Edits to a Minibinder Against a Periplasmic Protein from Enterobacterales

The target, a periplasmic protein from Enterobacterales or possibly one domain of it, had the sequence: MWHTLLNWPWGTVWSAVSALGSIVTVTLGFWAMNVWRRQEALKAKMALKMAVADYSNALSQLPLSLSRNVRIEKRAELRELNHKLNAVNNAFLICEHMLEKYPRVNSGCRSLSVAHKEYIRMRDNSIQAKYICHNILSEQFVFK

The starting design, a 72-residue minibinder, had the sequence: SELLIRRIRRDAGYLTKMADEKGDPEAKRMLKEVRDAGIRMIRENPELADEIYQQVIQAFHALFNRIAALPN

Backbone model:
Amino acid sequence: MWHTLLNWPWGTVWSAVSALGSIVTVTLGFWAMNVWRRQEALKAKMALKMAVADYSNALSQLPLSLSRNVRIEKRAELRELNHKLNAVNNAFLICEHMLEKYPRVNSGCRSLSVAHKEYIRMRDNSIQAKYICHNILSEQFVFK
Amino acid sequence: SELLIRRIRRDAGYLTKMADEKGDPEAKRMLKEVRDAGIRMIRENPELADEIYQQVIQAFHALFNRIAALPN
């Protein structure tokens, strides 16, 4: 009767404990890698949002419509606006695959260059570019 | 002048969507009034279309700033 208790499979118990420890270790490793990947995605998305905000602020300080004389007068400010658009495009390229869940942000970044060119070339006012920036900045895409 | 009327309608559409998203029916009403008055004035006074258009987009810009300042 008491011989049965002495034959208890203690080796199997210790093997099960070791297997659980290995599973926990692998799980924590995956969790840590996922946290790090989310942090890198957060940085890229935040850089895009900041670049769009910077472009939008510069655009707001320029006239609604450009004339030939205003383009000459505001040449330095328009050059700065072009640089800020380039910064948006560069940040967007880094983020492009991270934005698949956010089609308004993705399409907005693509269409912003077109709206910007129409404004700079005096073919349109700046309302369309401002609207695109507003849509991008209103979207919750950085922390999700 | 038909180009300017298309732009007025397009930009009014953008701002109407923003006003709907922010729940500002007064801005939506003002957008409709500015749009309709601007289009009518351009059609009645095509020689002044550029000047009328500039007044319309100034009004739209003021409404854009009002709607954009509203909380989500």
């Amino acid at each position: 009767m008491w011989h049965t208790l002495l034959n208890w499979p203690w080796g199997t118990v210790w093997s099960a404990v070791s297997a659980l420890g290995s599973i926990v270790t692998v799980t924590l490793g995956f969790w840590a890698m996922n946290v790090w990947r989310r942090q890198e995605a957060l940085k890229a998305k935040m850089a895009l949002k900041m670049a769009v905000a910077d472009y939008s602020n510069a655009l707001s300080q320029l006239p609604l419509s450009l004339s030939r004389n205003v383009r000459i007068e505001k040449r330095a400010e328009l050059r700065e606006l072009n640089h800020k658009l380039n910064a948006v495009n560069n940040a967007f390229l880094i983020c492009e695959h991270m934005l698949e869940k956010y089609p308004r942000v993705n399409s907005g970044c693509r269409s912003l260059s077109v709206a910007h060119k129409e404004y700079i070339r005096m073919r349109d006012n700046s309302i369309q570019a401002k609207y695109i920036c507003h849509n991008i900045l209103s979207e919750q895409f950085v922390f999700k | 002048s038909e180009l300017l009327i298309r732009r007025i309608r397009r930009d009014a559409g953008y701002l109407t969507k923003m006003a709907d998203e922010k729940g500002d029916p007064e801005a939506k009403r003002m957008l409709k009034e500015v749009r309709d008055a601007g289009i009518r004035m351009i059609r009645e006074n095509p020689e002044l279309a550029d000047e009328i258009y500039q007044q319309v987009i100034q009004a739209f810009h003021a409404l854009f700033n009002r709607i954009a300042a509203l909380p989500n």

The site on the target comprised loop residues L64, S65, R123, D124 and N125, and helical residues R104, I127, Q128, K130, Y131 and H134. The binder met it with helices 1 and 3. From helix 1, R7, R10 and D11 made polar contacts along target residues 123–128, Y14 and M18 lay against Y131, and E21 paired with R104. From helix 3, Y53, I57, H61 and F64 faced target L64, N125 and K130. All structures and outcomes described here were computed, and none was confirmed by experiment.

Each round edited the baseline, meaning the best design up to that point, and was compared with it. Edits always refer to binder positions.

1. K17R left the ranking about where it was. On helix 1, the lysine had only grazed target Y131, whereas the arginine donated a hydrogen bond to it. The added bond brought no evident benefit, and the starting design remained the baseline.

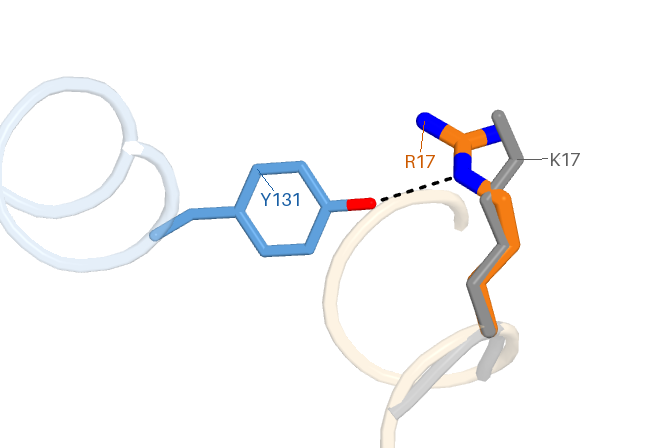
K17R beside target Y131, with the old side chain in gray, the new one in orange and target residues in blue. Each close-up shows one of several predicted models, with close polar atoms joined by dashes; the text counts only contacts that most of the models share.

2. Y14V was expected neither to help nor to hurt. The helix 1 tyrosine had rested against target Q128 and Y131 and hydrogen-bonded to Q128; valine kept only the contact with Y131. Binder D11 replaced R10 as a hydrogen-bond partner of Q128, F64 reached target H134, and E21 lost its salt bridge to target R104. The large ring thus seemed dispensable, although the edit was not kept.

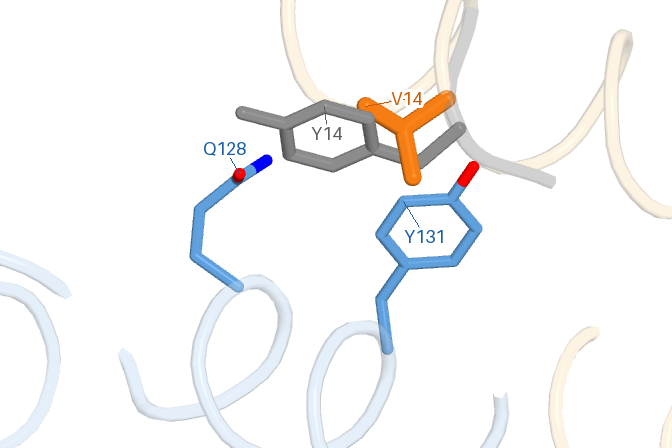
Y14V with target Q128 and Y131.

3. D11N/F64I ranked far lower. Binder D11 had hydrogen-bonded to target N125 and touched I127, while F64, on helix 3, had lain against K130. The variant could not be placed reliably on the target, so its contacts were unknown. Either the lost charge or the lost ring might have been responsible, and the pair was discarded.

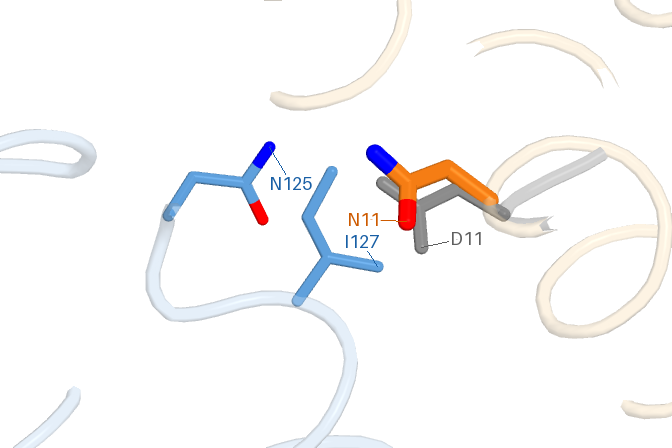
D11N with target N125 and I127.

4. Y14L/F60I ranked higher and became the baseline. Leucine retained the contact with target Y131 but gave up the hydrogen bond to Q128. On helix 3, F60 had scarcely reached target I127, whereas isoleucine settled against it, a natural pairing of aliphatic side chains. Binder F64 also gained contact with Y131, although D11 came close to the like charge of target D124. A better nonpolar fit was a plausible explanation, but neither edit could be credited alone.

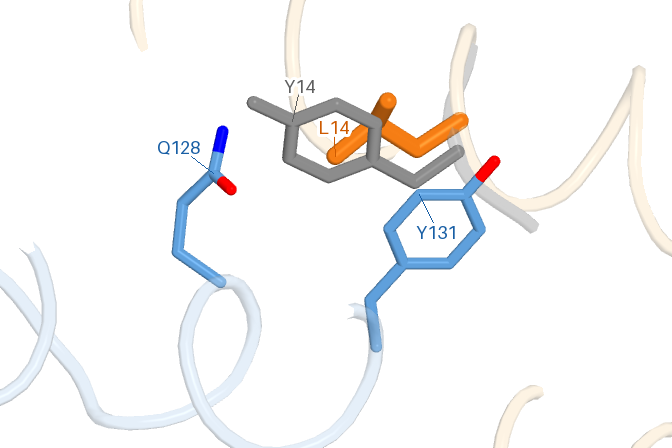
Y14L with target Q128 and Y131.

5. L14Q/K22M was expected to hurt, and was dropped. Glutamine stayed against target Y131 and restored a hydrogen bond to Q128. Further along helix 1, K22 had brushed target H134, and methionine found no stable partner. These contacts did not explain the decline, though they showed that a bond to Q128 did not guarantee improvement.

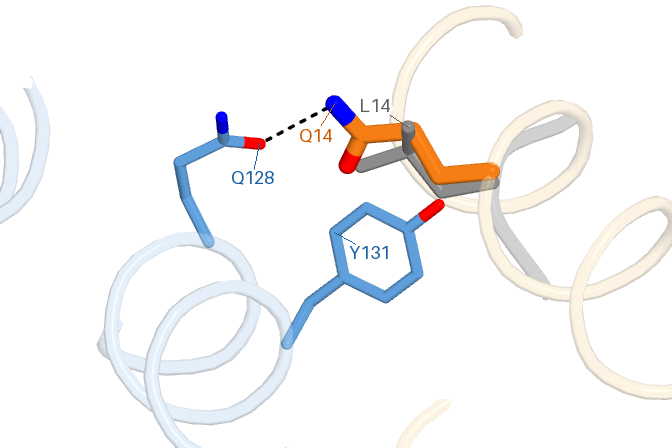
L14Q with target Q128 and Y131.

6. With D11E/L14D, the design fell far below the baseline, and no dependable complex was predicted. The edits lengthened the acid that had bonded to target N125 and put another acid where leucine had covered Y131. More negative charge near target D124, or a charge against an aromatic ring, may have been unfavorable. Neither edit was retained.

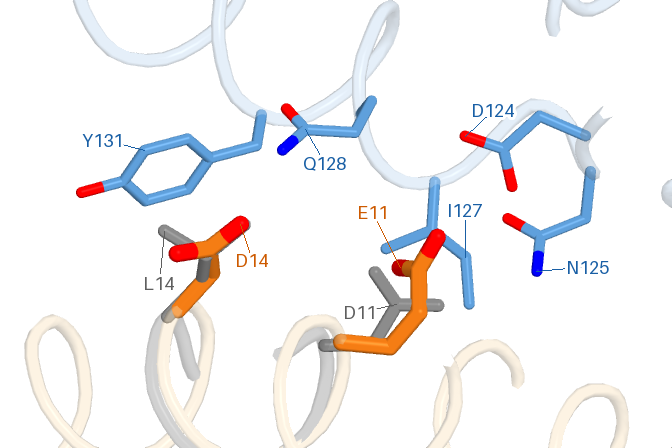
D11E/L14D laid onto the earlier design's pose, with target D124, N125, I127, Q128 and Y131.

7. F64I was expected to hurt severely. The phenylalanine had spanned target K130, Y131 and H134, and with isoleucine the binder's placement became uncertain. A broad, flat ring presumably covered this surface in a way that a shorter, branched side chain could not. This edit might therefore have sufficed for the decline in round 3, leaving the effect of D11N unresolved. F64 stayed.

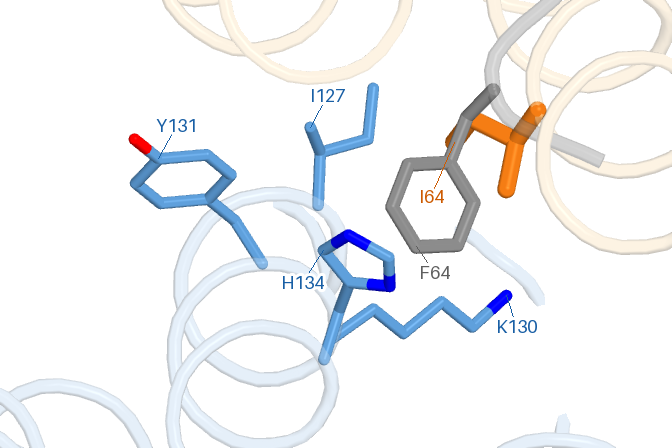
F64I with target I127, K130, Y131 and H134.

8. K17R, now made on the Y14L/F60I baseline, ranked about level with it. As before, arginine turned a glancing contact with target Y131 into a hydrogen bond without evident gain, and lysine was kept.

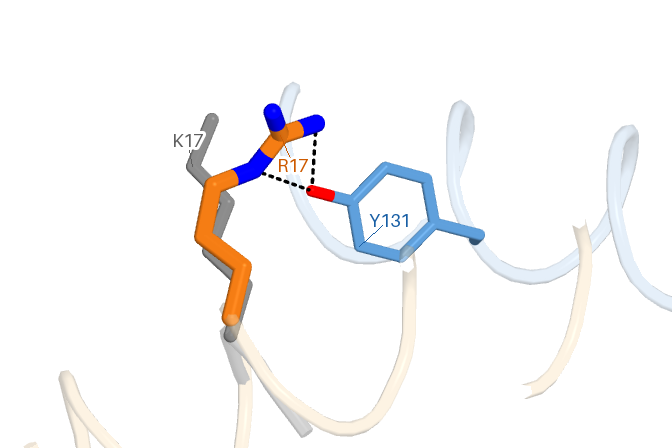
K17R with target Y131.

9. D11G/I60N ranked much lower and yielded no trustworthy arrangement of the two chains. Glycine removed the side chain that had contacted target N125 and I127, and it also tends to destabilize helices. Asparagine put a polar amide where I60 had met I127. Both edits could have deprived I127 of its cover, but their effects were inseparable, and the baseline stood.

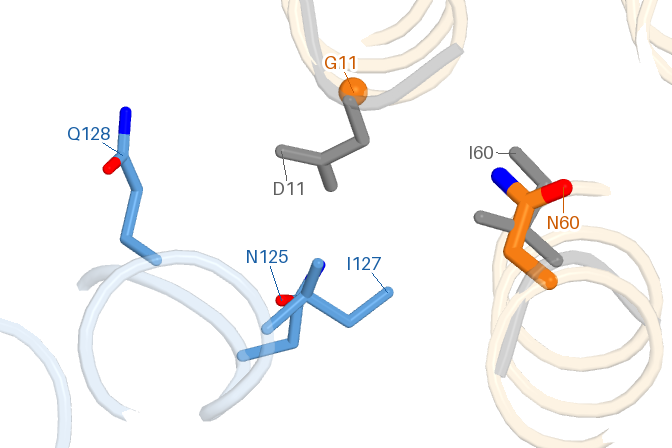
D11G/I60N laid onto the earlier design's pose, with target N125, I127 and Q128.

10. The pair L14F/F64W ranked lower and was set aside. F14 lay against target Q128 as well as Y131, and W64 met the same K130, Y131 and H134 as the phenylalanine had. Binder R7 gained a salt bridge to target D124, E21 gained a hydrogen bond to H134, and D11 was no longer close to D124. These apparently favorable changes did not account for the result, although larger rings on both helices may have fitted less well around Y131.

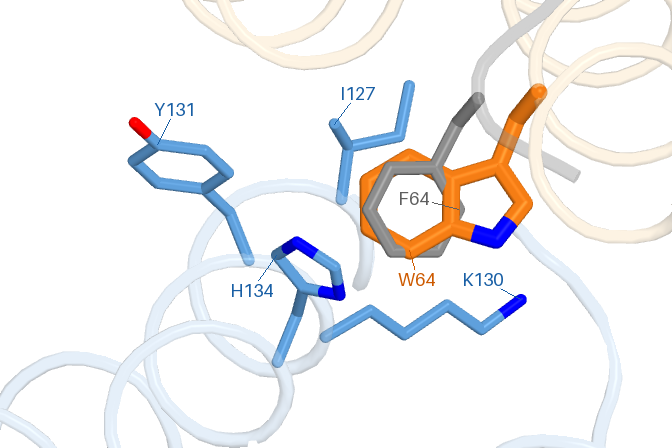
F64W with target I127, K130, Y131 and H134.

11. For I57F, the expected harm was large. The helix 3 isoleucine had fitted against target loop residues L64 and N125, and the variant had no reliable position on the target. The space between the loops probably could not take a rigid aromatic ring, so I57 was retained.

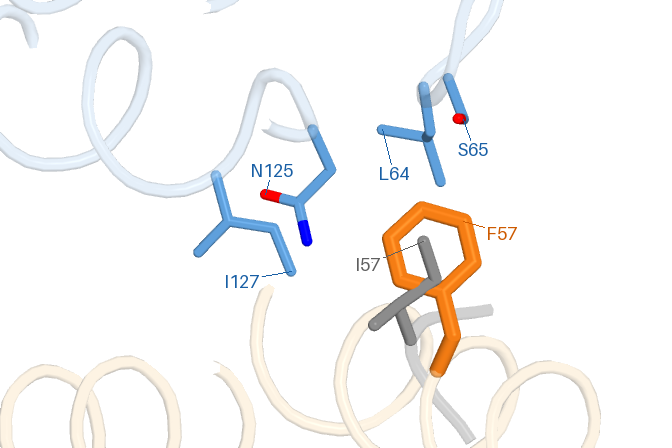
I57F with target L64, S65, N125 and I127.

12. R10W made little difference to the ranking. The helix 1 arginine had formed a salt bridge with target D124 and leaned against Q128. Tryptophan gave up the salt bridge but hydrogen-bonded to Q128, which binder L14 now also touched. Either the new contacts compensated or the salt bridge contributed little. The baseline was unchanged.

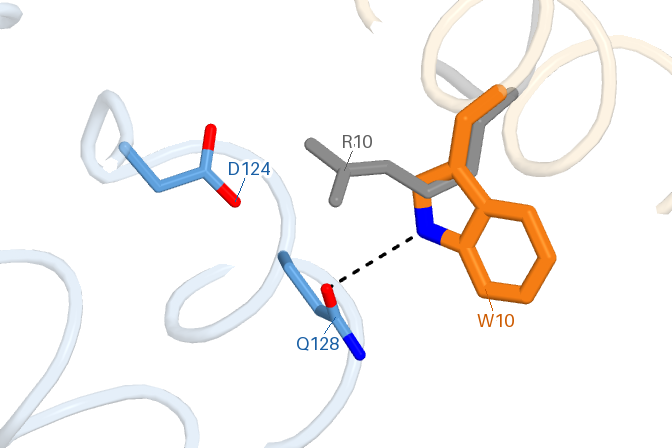
R10W with target D124 and Q128.

13. H61D was expected to help, and it was carried forward. The helix 3 histidine had touched target L64 and K130 and hydrogen-bonded to the latter. Aspartate kept the contact with L64 and formed a salt bridge with K130, while binder D11 ceased to lie close to target D124. Giving the lysine a negative partner in place of a largely neutral one was the likeliest source of the gain.

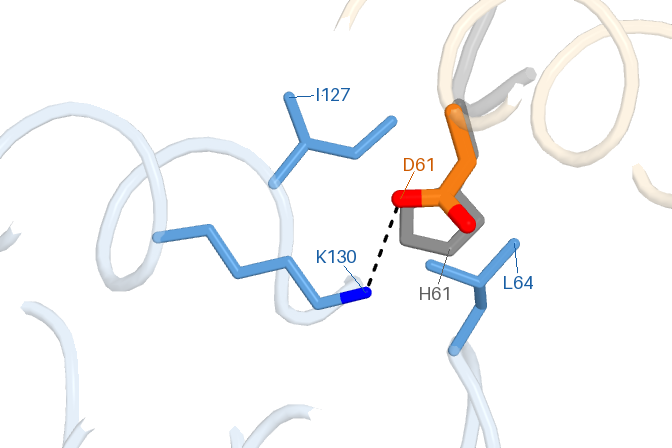
H61D with target L64, I127 and K130.

14. On the baseline containing D61, K17R again ranked neither higher nor lower to any real degree. This time arginine, like lysine, only skimmed target Y131. Position 17 appeared peripheral, at least for these basic residues, and the edit was not adopted.

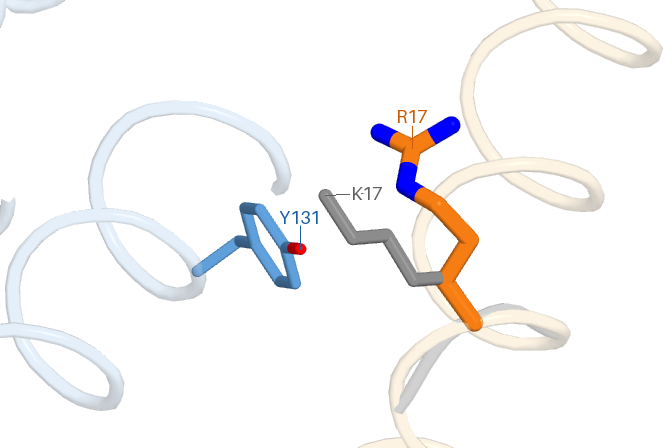
K17R with target Y131.

15. L14S ranked higher, giving a new baseline. Leucine had rested against target Q128 and Y131; serine still touched Y131 and hydrogen-bonded to Q128. Binder D11 also bonded to Q128, R10 lay against it, and R7 formed a salt bridge with target D124, although F64 lost contact with Y131. Tyrosine and glutamine had also bonded to Q128, and the small valine had brought no gain over tyrosine. The advantage may therefore have come from combining small size with a hydroxyl, which let neighboring polar residues engage.

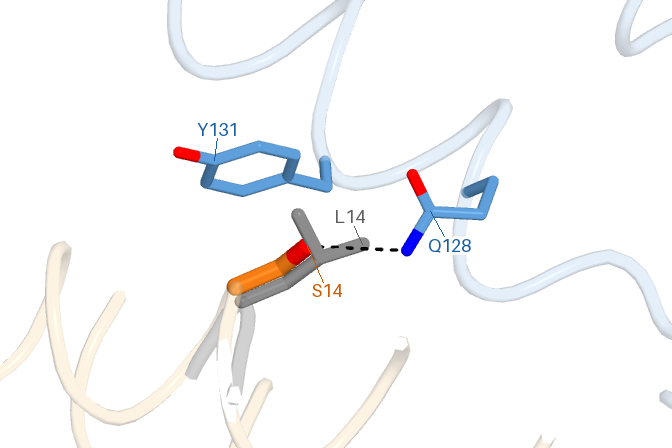
L14S with target Q128 and Y131.

16. I57L had essentially no expected effect. Isoleucine had contacted target L64, N125 and I127, whereas leucine met only N125. Beside the result for phenylalanine, this suggested that aliphatic character and moderate size mattered more here than the exact contacts. I57 was kept.

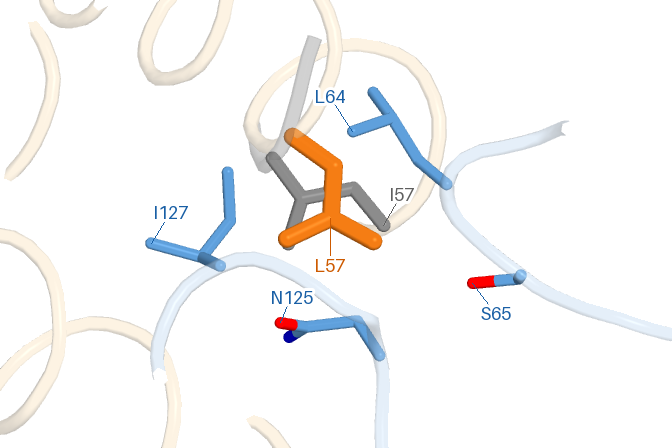
I57L with target L64, S65, N125 and I127.

The best design overall came from round 15 and differed from the start by Y14S/F60I/H61D. It ranked far higher than the starting design, and its interface was predicted with confidence. Its sequence was: SELLIRRIRRDAGSLTKMADEKGDPEAKRMLKEVRDAGIRMIRENPELADEIYQQVIQAIDALFNRIAALPN

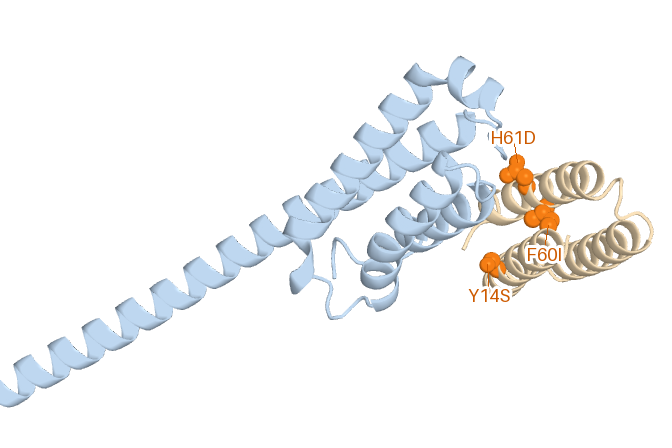
The whole final complex, with the target in pale blue, the binder in pale orange and the side chains that differ from the start as orange spheres.

On helix 3, the predictions favored a medium-sized aliphatic residue at position 57, an aspartate at 61 opposite target K130, and a phenylalanine at 64 against K130 and H134. Isoleucine at 60 suited target I127, although it was introduced only as part of a pair. Binder Y53 and Q54, never edited, hydrogen-bonded to target N125 and S65, respectively.

On helix 1, the predictions favored a largely polar face: serine at 14 bonded to target Q128, D11 bonded to N125 and Q128, and the unedited R7 engaged D124 and the R123 backbone. M18, also unedited, supplied nonpolar cover for target Y131 and H134. Position 10 tolerated arginine or tryptophan, and position 17 lysine or arginine.

The clearest things to avoid, according to the predictions, were phenylalanine at 57 and isoleucine at 64. Replacing D11, placing an acid at 14 or a polar residue at 60, and enlarging 14 and 64 together were also disfavored, as was L14Q/K22M, but only on the evidence of paired edits. Additional contacts alone were a poor guide to which design ranked higher.